Designing a nanobody against a cupin domain protein

The surface this binder covers, on a cupin domain protein from Endozoicomonadaceae, is a stretch of strands and neighbouring loops where hydrophobic side chains lie among polar and charged ones. All structures and binding outcomes here are computed by a model, and none is measured.

Target sequence: MIKVRKWPLLLIFTCNIVLATEDEASTQSDPLDAVIAAPDSHKVLLENESVRVLRVIIEPGVKEPVHIHKASSVMIVDQPAQIKYYGESDQLIFMTKPTDGKSHQNPQWLDPEGLHSVENIDNKVYKAYRIEIKE

Starting nanobody (VHH): QVQLQESGGGLVQAGGSLRLSCVASGRTFSDLVMVWFRQAPGKERKFVAAINDGRTAYAESVKGRFTISRDNAKNTVHLQMNSLKPEDTAVYYCHSFDTYTLGSYWGKGTQVTVSS

The predicted pose of the binder on its target:
């Protein structure tokens, strides 16, 4: 008595199933958005229909990739650091003066920003919270 | 919070000069980085000049023709524009940055038109 059992298709491509599930959000994220383009310095702490709260951290000597902030924001700097601010073509726009690193923690309003990047040229970490206001 | 108001724009012939002013209010002016941007019709805003604590930077297209300066006693930044060209035609925006938050504050802009 001989039974030939063939079961090839298993797994066939169970994997294919995974590949078939592509989530296409109805709202395309801008690839230049800070969270997408500069993810190492912009971490999402909270997001809802009204706000997106970012933790901004730039280590000493780090220069961010170029990115934008489309939303108006409130920012609170809990650890300032001396920085260079660059435009879209790595043109140096300005450098801030040295800081003693003491935070005043005063909230600041920020209008939207076009293409830019920030370099921390201090020996202290730059730390801030940025609360983006959704329209 | 910072409020910025530009003035000094207008119509000028090529080769002429204009002096723009921007008055800042609402915060200690000496703690602000002050910047000029411009936007030509249908174009993106482009950097023109910046001043921070006596240090200046200029876009290559304006070096030697434009001079940025500040008067801390009057909370005012100026852009002296010499040897103006038709391609300098734009709305000129005053912009400020807070030294801690990098917060951006825009003025409403002033029109500069350079006729050939």
């Amino acid at each position: 008595m001989i039974k030939v059992r063939k079961w090839p298709l298993l797994l066939i491509f169970t994997c294919n199933i995974v590949l078939a599930t592509e989530d296409e959000a109805s709202t395309q994220s801008d690839p230049l958005d800070a969270v997408i383009a500069a993810p190492d310095s912009h971490k999402v702490l909270l997001e809802n229909e009204s706000v997106r709260v970012l933790r901004v951290i730039i280590e000493p000597g780090v220069k961010e990739p170029v990115h934008i902030h489309k939303a108006s924001s409130v920012m609170i700097v809990d650890q300032p650091a001396q920085i260079k601010y660059y435009g879209e073509s790595d043109q140096l726009i300005f450098m801030t003066k040295p800081t003693d690193g003491k935070s005043h923690q005063n909230p600041q309003w920020l209008d939207p920003e076009g293409l830019h990047s920030v370099e921390n040229i201090d020996n202290k970490v730059y730390k801030a919270y940025r609360i983006e206001i959704k329209e | 919070q910072v409020q910025l108001q530009e003035s000094g724009g207008g119509l000028v012939q090529a080769g002429g000069s204009l002096r723009l002013s921007c008055v800042a209010s609402g915060r200690t002016f000496s703690d602000l980085v002050m910047v000029w941007f411009r936007q030509a019709p249908g174009k993106e805003r482009k950097f023109v000049a910046a001043i921070n604590d006596g240090r200046t930077a200029y876009a290559e297209s304006v070096k030697g023709r434009f001079t940025i300066s500040r008067d801390n006693a009057k909370n005012t930044v100026h852009l002296q524009m010499n040897s103006l060209k038709p391609e300098d035609t734009a709305v000129y925006y005053c912009h400020s940055f807070d030294t801690y938050t990098l917060g951006s504050y825009w003025g409403k802009g002033t029109q500069v038109t350079v006729s050939s």

Numbering runs sequentially along each chain, without an antibody scheme. At the start, the binder's Val33, Val35, Phe47, Ala50 and Phe97 gather around target Tyr85, Ile93 and Phe94. Its CDR3 also reaches target Val77, Pro80 and Ile83, and runs along target residues 108 to 111. Each candidate mutates the running best and is compared with it.

1. Once D53Q/A57K is introduced, the binder is predicted to be neither tighter nor weaker. In CDR2, Gln53 only grazes target Lys97, as the aspartate did. Lys57 brushes target Leu92 and Ile93, like the alanine, and now Gln91 too. Neither gains a firm contact, and the starting design remains the running best.

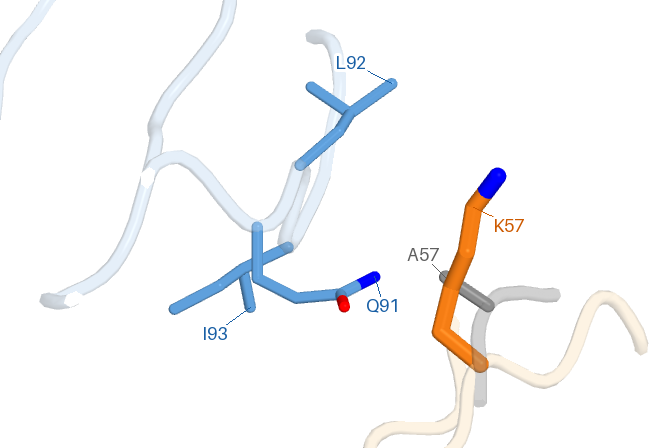
A57K is shown beside target Gln91, Leu92 and Ile93, with the old side chain gray, the new one orange and target residues blue. Dashes in these pictures mark polar contacts in a single prediction; some don't hold up in repeat predictions, and the text doesn't count them.

2. A57T/Y105K probably makes a better binder, according to the model. In CDR3, position 105 trades tyrosine packing on target Trp109 for a lysine salt bridge with target Asp111. Thr57 stays peripheral, while the binder's Asn52 begins to pack on target Phe94. The charge pair is a plausible cause, though it is not tested alone. Both mutations are carried forward.

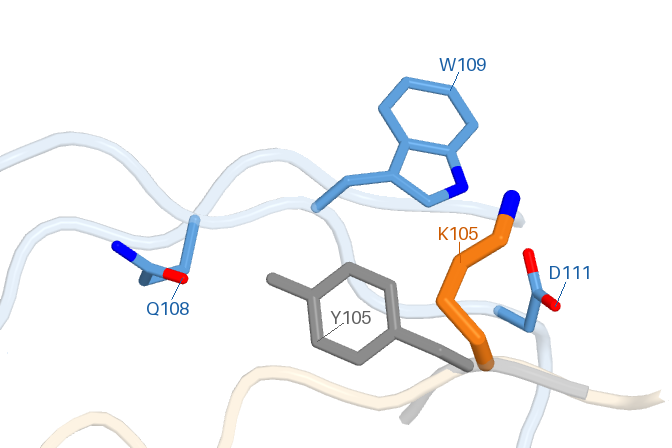
Y105K is shown with target Gln108, Trp109 and Asp111.

3. In silico, F97H/G103P should lower affinity sharply. The model cannot place this binder reliably. Of the CDR3 residues replaced, Phe97 lay against target Tyr85 and Phe94, and Gly103 skirted target Gln108 to Leu110. Histidine is more polar than phenylalanine and proline restricts the backbone, so either could be responsible. Both are dropped.

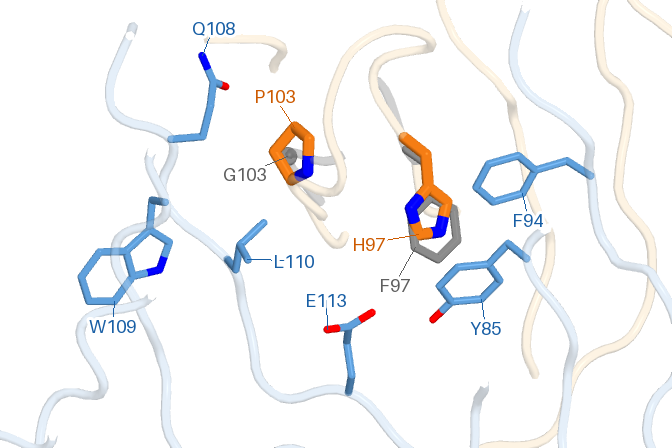
F97H/G103P is shown with target Tyr85, Phe94 and Gln108 to Leu110.

4. The V33I/T101K mutations boost predicted affinity. In CDR1, Ile33 keeps the valine's contact with target Phe94. In CDR3, position 101 gives up a hydrogen bond to target Gln108, and the long lysine lies against target Ile83, Val118 and Tyr126, despite the like charge of nearby target Arg130. The pose shifts: binder Phe37 and Thr57 engage target Ile93, while binder Leu102 leaves target Ile83 and Phe94. The gain may reflect this wider rearrangement. This is the new running best.

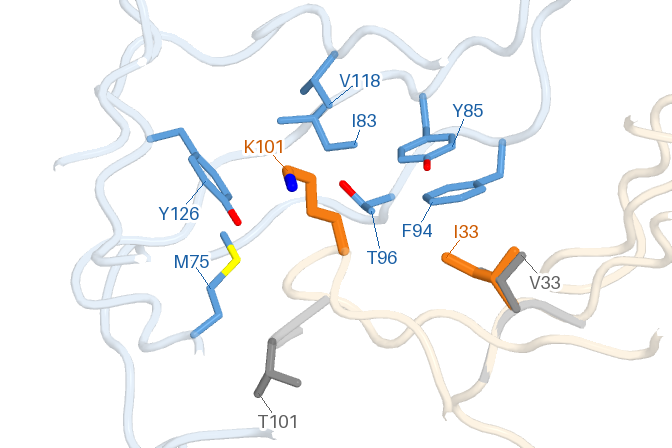
V33I/T101K is shown near target Ile83, Phe94, Val118 and Tyr126, with the old binder laid onto the new pose.

5. With T57I/K105F, the binder is expected to become much weaker. No dependable pose emerges. Thr57 had been hydrogen bonding to the backbone of target Ile93, and Lys105 resting against target Asp111. Isoleucine lacks the hydroxyl, and phenylalanine offers an acid no complementary charge, but the effects cannot be separated. The running best stands.

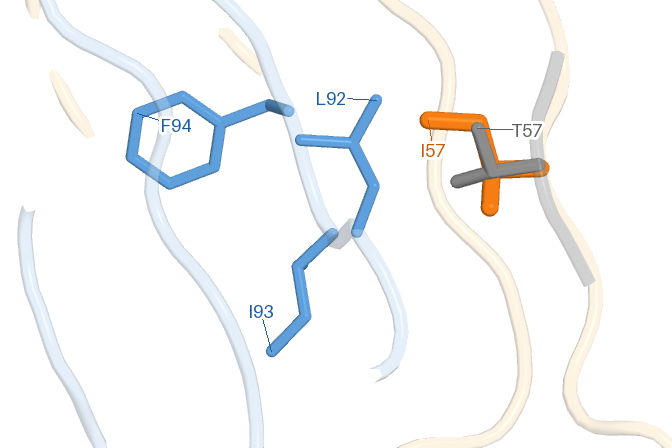
T57I is shown with target Leu92, Ile93 and Phe94.

6. The model rates K101L/L102Y as a probable improvement in binding. Leu101 packs on target Ile83 and Phe94, and the charge near target Arg130 is gone. Tyr102 keeps the leucine's contacts with target Val77 and Gln108, but not Met75 or Leu110. Binder Ser104 gains backbone hydrogen bonds with target Trp109 and Asp111. An uncharged loop tip and better backbone pairing may both help. Both mutations are kept.

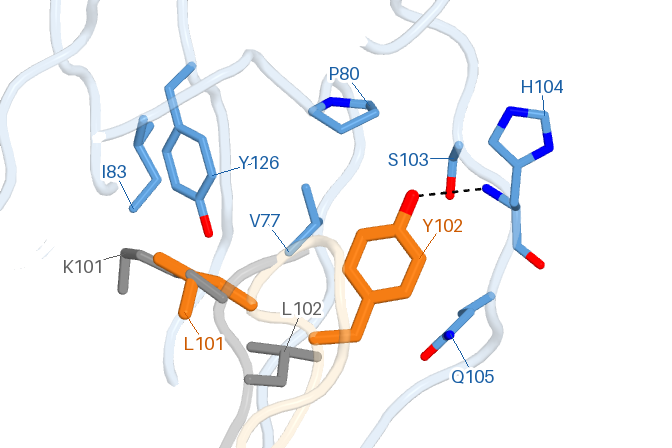
K101L/L102Y is shown with target Val77, Pro80, Ile83 and Tyr126.

7. In silico, N52D/Y102L should reduce affinity. In CDR2, Asp52 loses the asparagine's hydrogen bond to the backbone of target Met95. Leu102 packs on target Ile83 and Tyr126, where the tyrosine met Val77 and Gln108. Either the lost bond or the smaller side chain could account for the drop, and neither mutation is kept.

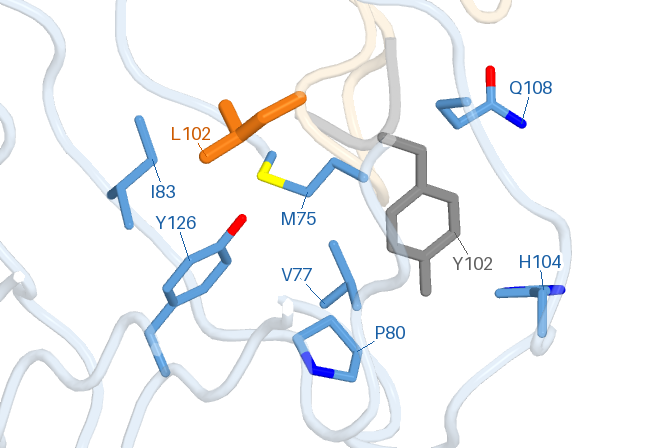
Y102L is shown with target Val77, Ile83, Gln108 and Tyr126.

8. The F97V/Y102L mutations severely compromise predicted affinity. Val97 still touches target Phe94, but loses the ring's contacts with target Tyr85 and Glu113. Leu102 moves to target Pro80. The pose shifts, and new salt bridges from binder Asp31 and Arg45 to target Lys97 and Asp111 do not compensate. Removing both aromatic rings probably leaves the interface poorly filled. The running best is unchanged.

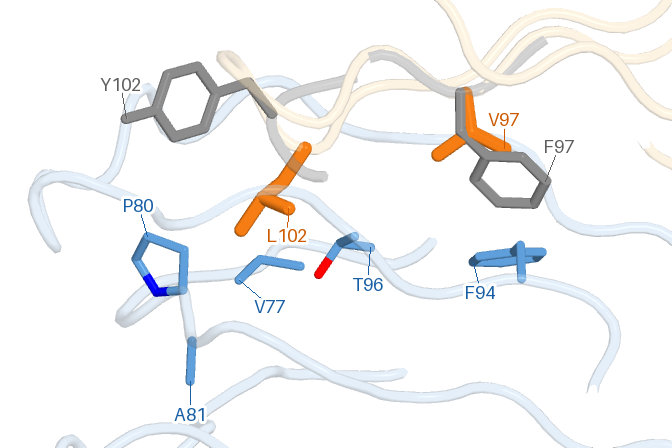
F97V/Y102L is shown near target Val77, Pro80 and Phe94, with the old binder laid onto the new pose.

9. Once N52D/F97K is introduced, the modelled binder becomes far weaker. Asp52 again lacks the bond to target Met95. Lys97 of the binder lies against target Tyr85 and Phe94 and forms a salt bridge with target Glu113, but the bridge from binder Lys105 to target Asp111 disappears. Every replacement of Phe97 so far accompanies a large loss, suggesting that this aromatic site favors a hydrophobic ring. The candidate is set aside.

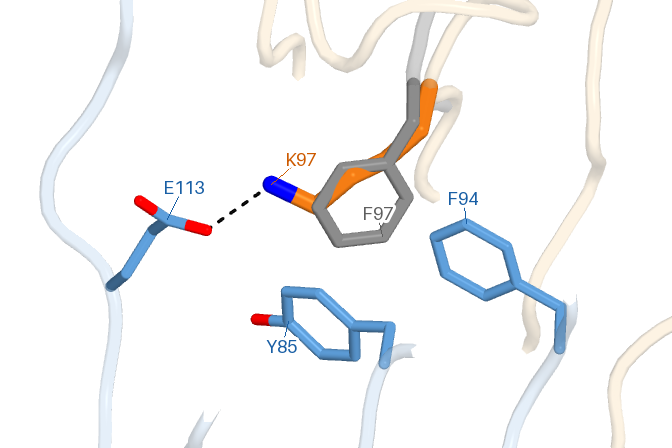
F97K is shown with target Tyr85, Phe94 and Glu113.

10. I33V/V35P/N52D/L101F is predicted to give a better binder. In CDR1, Val33 and Pro35 preserve the packing on target Phe94 and Ile93, respectively. Asp52 now bonds to the backbone of target Met95 and packs on Phe94, so its behaviour seems to depend on context. Phe101 leaves the leucine's site and spreads across target Val77, Pro80, His104, Asn106 and Gln108, a patch that plausibly suits a broad ring. Binder Thr99 also gains backbone pairing with target Lys97. No single mutation can be credited, and the set becomes the running best.

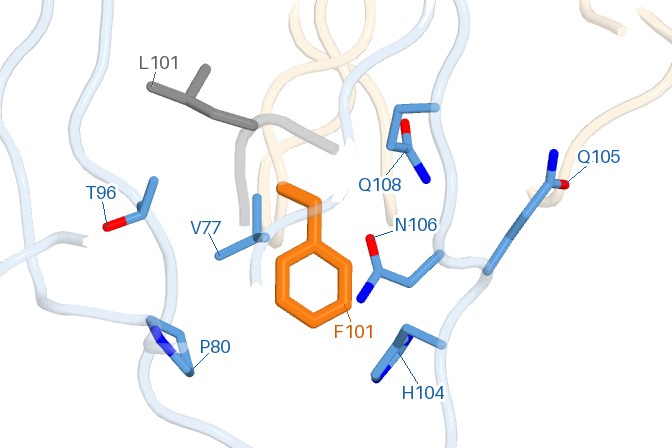
L101F is shown with target Val77, Pro80, His104, Asn106 and Gln108.

11. In silico, G103S/K105N should weaken binding. Ser103 touches target Gln108 but loses the glycine's backbone hydrogen bond to it. Asn105, shorter and neutral, cannot keep the salt bridge with target Asp111, and binder Ser104 loses a bond to that residue's backbone. The loop appears less well fastened, and both mutations are discarded.

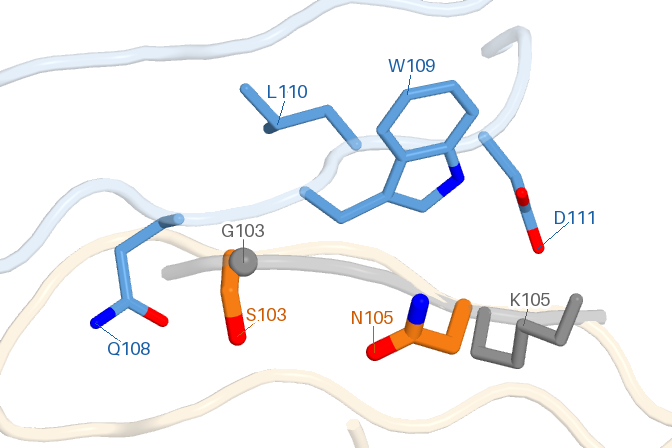
G103S/K105N is shown with target Gln108, Trp109, Leu110 and Asp111.

12. The P35Y/D52E/R55V/T57S mutations cut predicted affinity drastically. The complex has no trustworthy pose. The original binder residues all met one segment of the target: Pro35 at Ile93, Asp52 at Phe94 and Met95, and Arg55 and Thr57 at Leu92. The larger tyrosine and glutamate may crowd it, but the cause is unresolved. Nothing is carried forward.

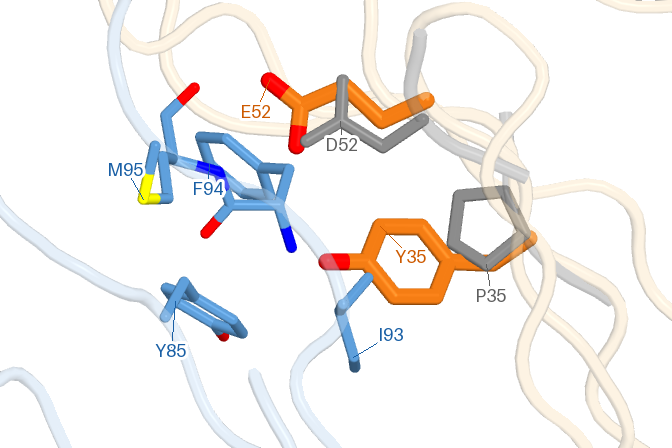
P35Y and D52E are shown near target Ile93, Phe94 and Met95, with the variant laid onto the earlier design's pose.

13. With S30W/R55Y/T99L/F101Q, the binder is expected to be much weaker. In CDR1, Trp30 finds no stable contact, whereas the serine's backbone bonded to target Lys97. Tyr55 only skims target Leu92, on which the arginine packed. Leu99 keeps its backbone pairing and adds target Phe94, but Gln101 loses target Val77, Pro80 and Asn106. These scattered losses probably add up, and the running best stays.

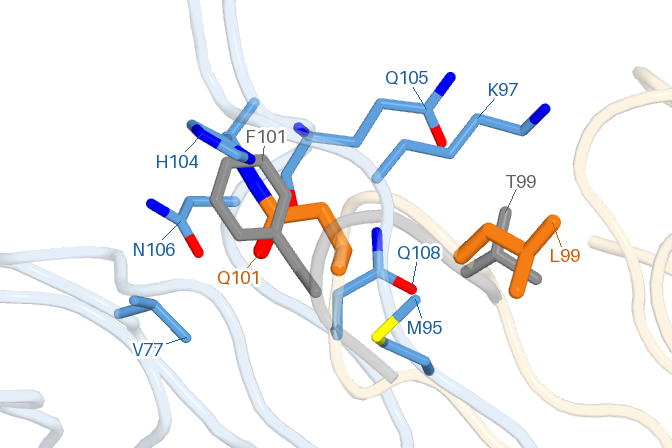
T99L and F101Q are shown with target Val77, Lys97, His104 and Gln108.

14. R55I/F101T probably makes a worse binder, the model indicates. Ile55 loses hold of target Leu92. Thr101 touches target Gln105 and hydrogen bonds to target Gln108, but no longer covers Val77, Pro80, His104 or Asn106. A small polar side chain seems a poor exchange for the ring, although position 55 may contribute. Neither mutation is retained.

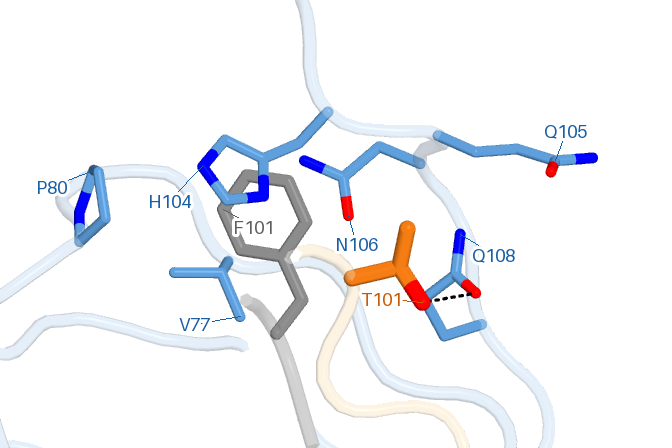
F101T is shown with target Val77, Pro80, Gln105 and Gln108.

15. In silico, T57I/F101L/Y102F/S104Y should lower affinity. Ile57 packs on target Ile93 but loses the threonine's bond to the backbone of target Leu92. Leu101 keeps target Val77 and Gln108 without reaching Pro80 or His104. Phe102 holds target Ile83 and Tyr126 and adds Val118, but loses the tyrosine's contacts with Met75 and Phe94. Tyr104 packs on target Leu110 while losing backbone pairing with Trp109. The added hydrophobic contacts apparently fail to offset these losses, and the candidate is dropped.

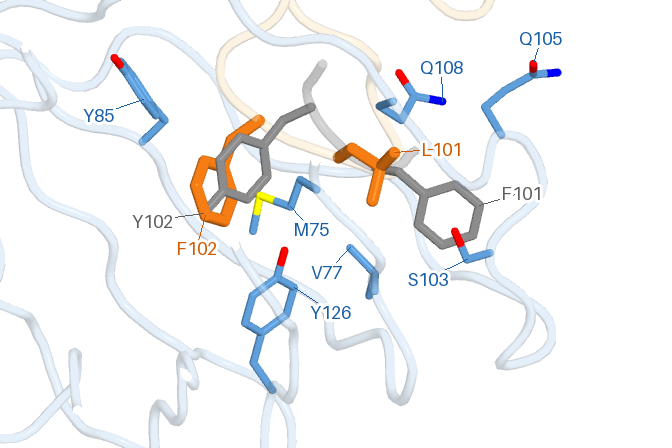
F101L and Y102F are shown with target Met75, Val77, Gln108 and Tyr126.

16. The D98F/F101I mutations compromise predicted affinity. In CDR3, Phe98 only brushes target Gln108, against which the aspartate packed. Ile101 touches target His104, Gln105 and Gln108 but misses Val77 and Pro80. Hydrophobicity alone seems insufficient here, so the ring's shape may matter. The running best is unchanged.

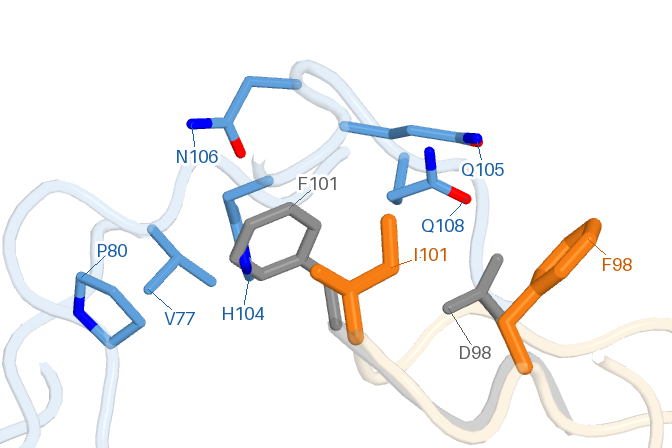
D98F/F101I is shown with target Val77, Pro80, His104 and Gln108.

The best design overall is candidate 10, which differs from the start by V35P/N52D/A57T/T101F/L102Y/Y105K. Its modelled interface is confident, and it is predicted to bind far better than the starting nanobody.

Final sequence: QVQLQESGGGLVQAGGSLRLSCVASGRTFSDLVMPWFRQAPGKERKFVAAIDDGRTTYAESVKGRFTISRDNAKNTVHLQMNSLKPEDTAVYYCHSFDTYFYGSKWGKGTQVTVSS

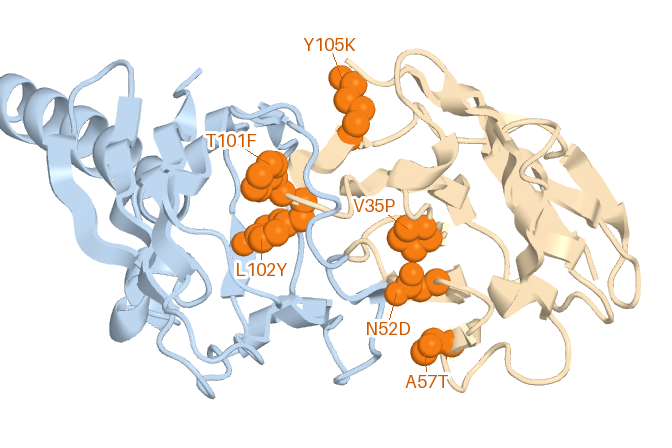
The whole final complex is shown with the target pale blue, the binder pale orange and the side chains that differ from the start as orange spheres.

What does this target want? The mutations come in groups, so preferences at single positions are inferences. The predictions favor an aromatic CDR3: Phe97 against target Tyr85 and Phe94, Phe101 across the patch around target Val77, Pro80 and His104, and Tyr102 against target Met75, Ile83, Phe94 and Tyr126. Beyond these, they favor Gly103 and Ser104 bonding through their backbones to target Gln108, Trp109 and Asp111, with a positive Lys105 and framework Trp106 beside that aspartate.

Along target residues 91 to 95, the predictions favor compact nonpolar side chains at binder positions 33, 35 and 50, with framework Phe47 helping to cover target Ile93. They also favor short hydrogen-bonding residues at binder positions 52 and 57, and keeping Arg55 against target Leu92. They argue against replacing the CDR3 rings with smaller or charged side chains, removing the charge at 105, substituting Gly103, or adding bulk at 30, 35, 98 or 104 simply to seek more contact.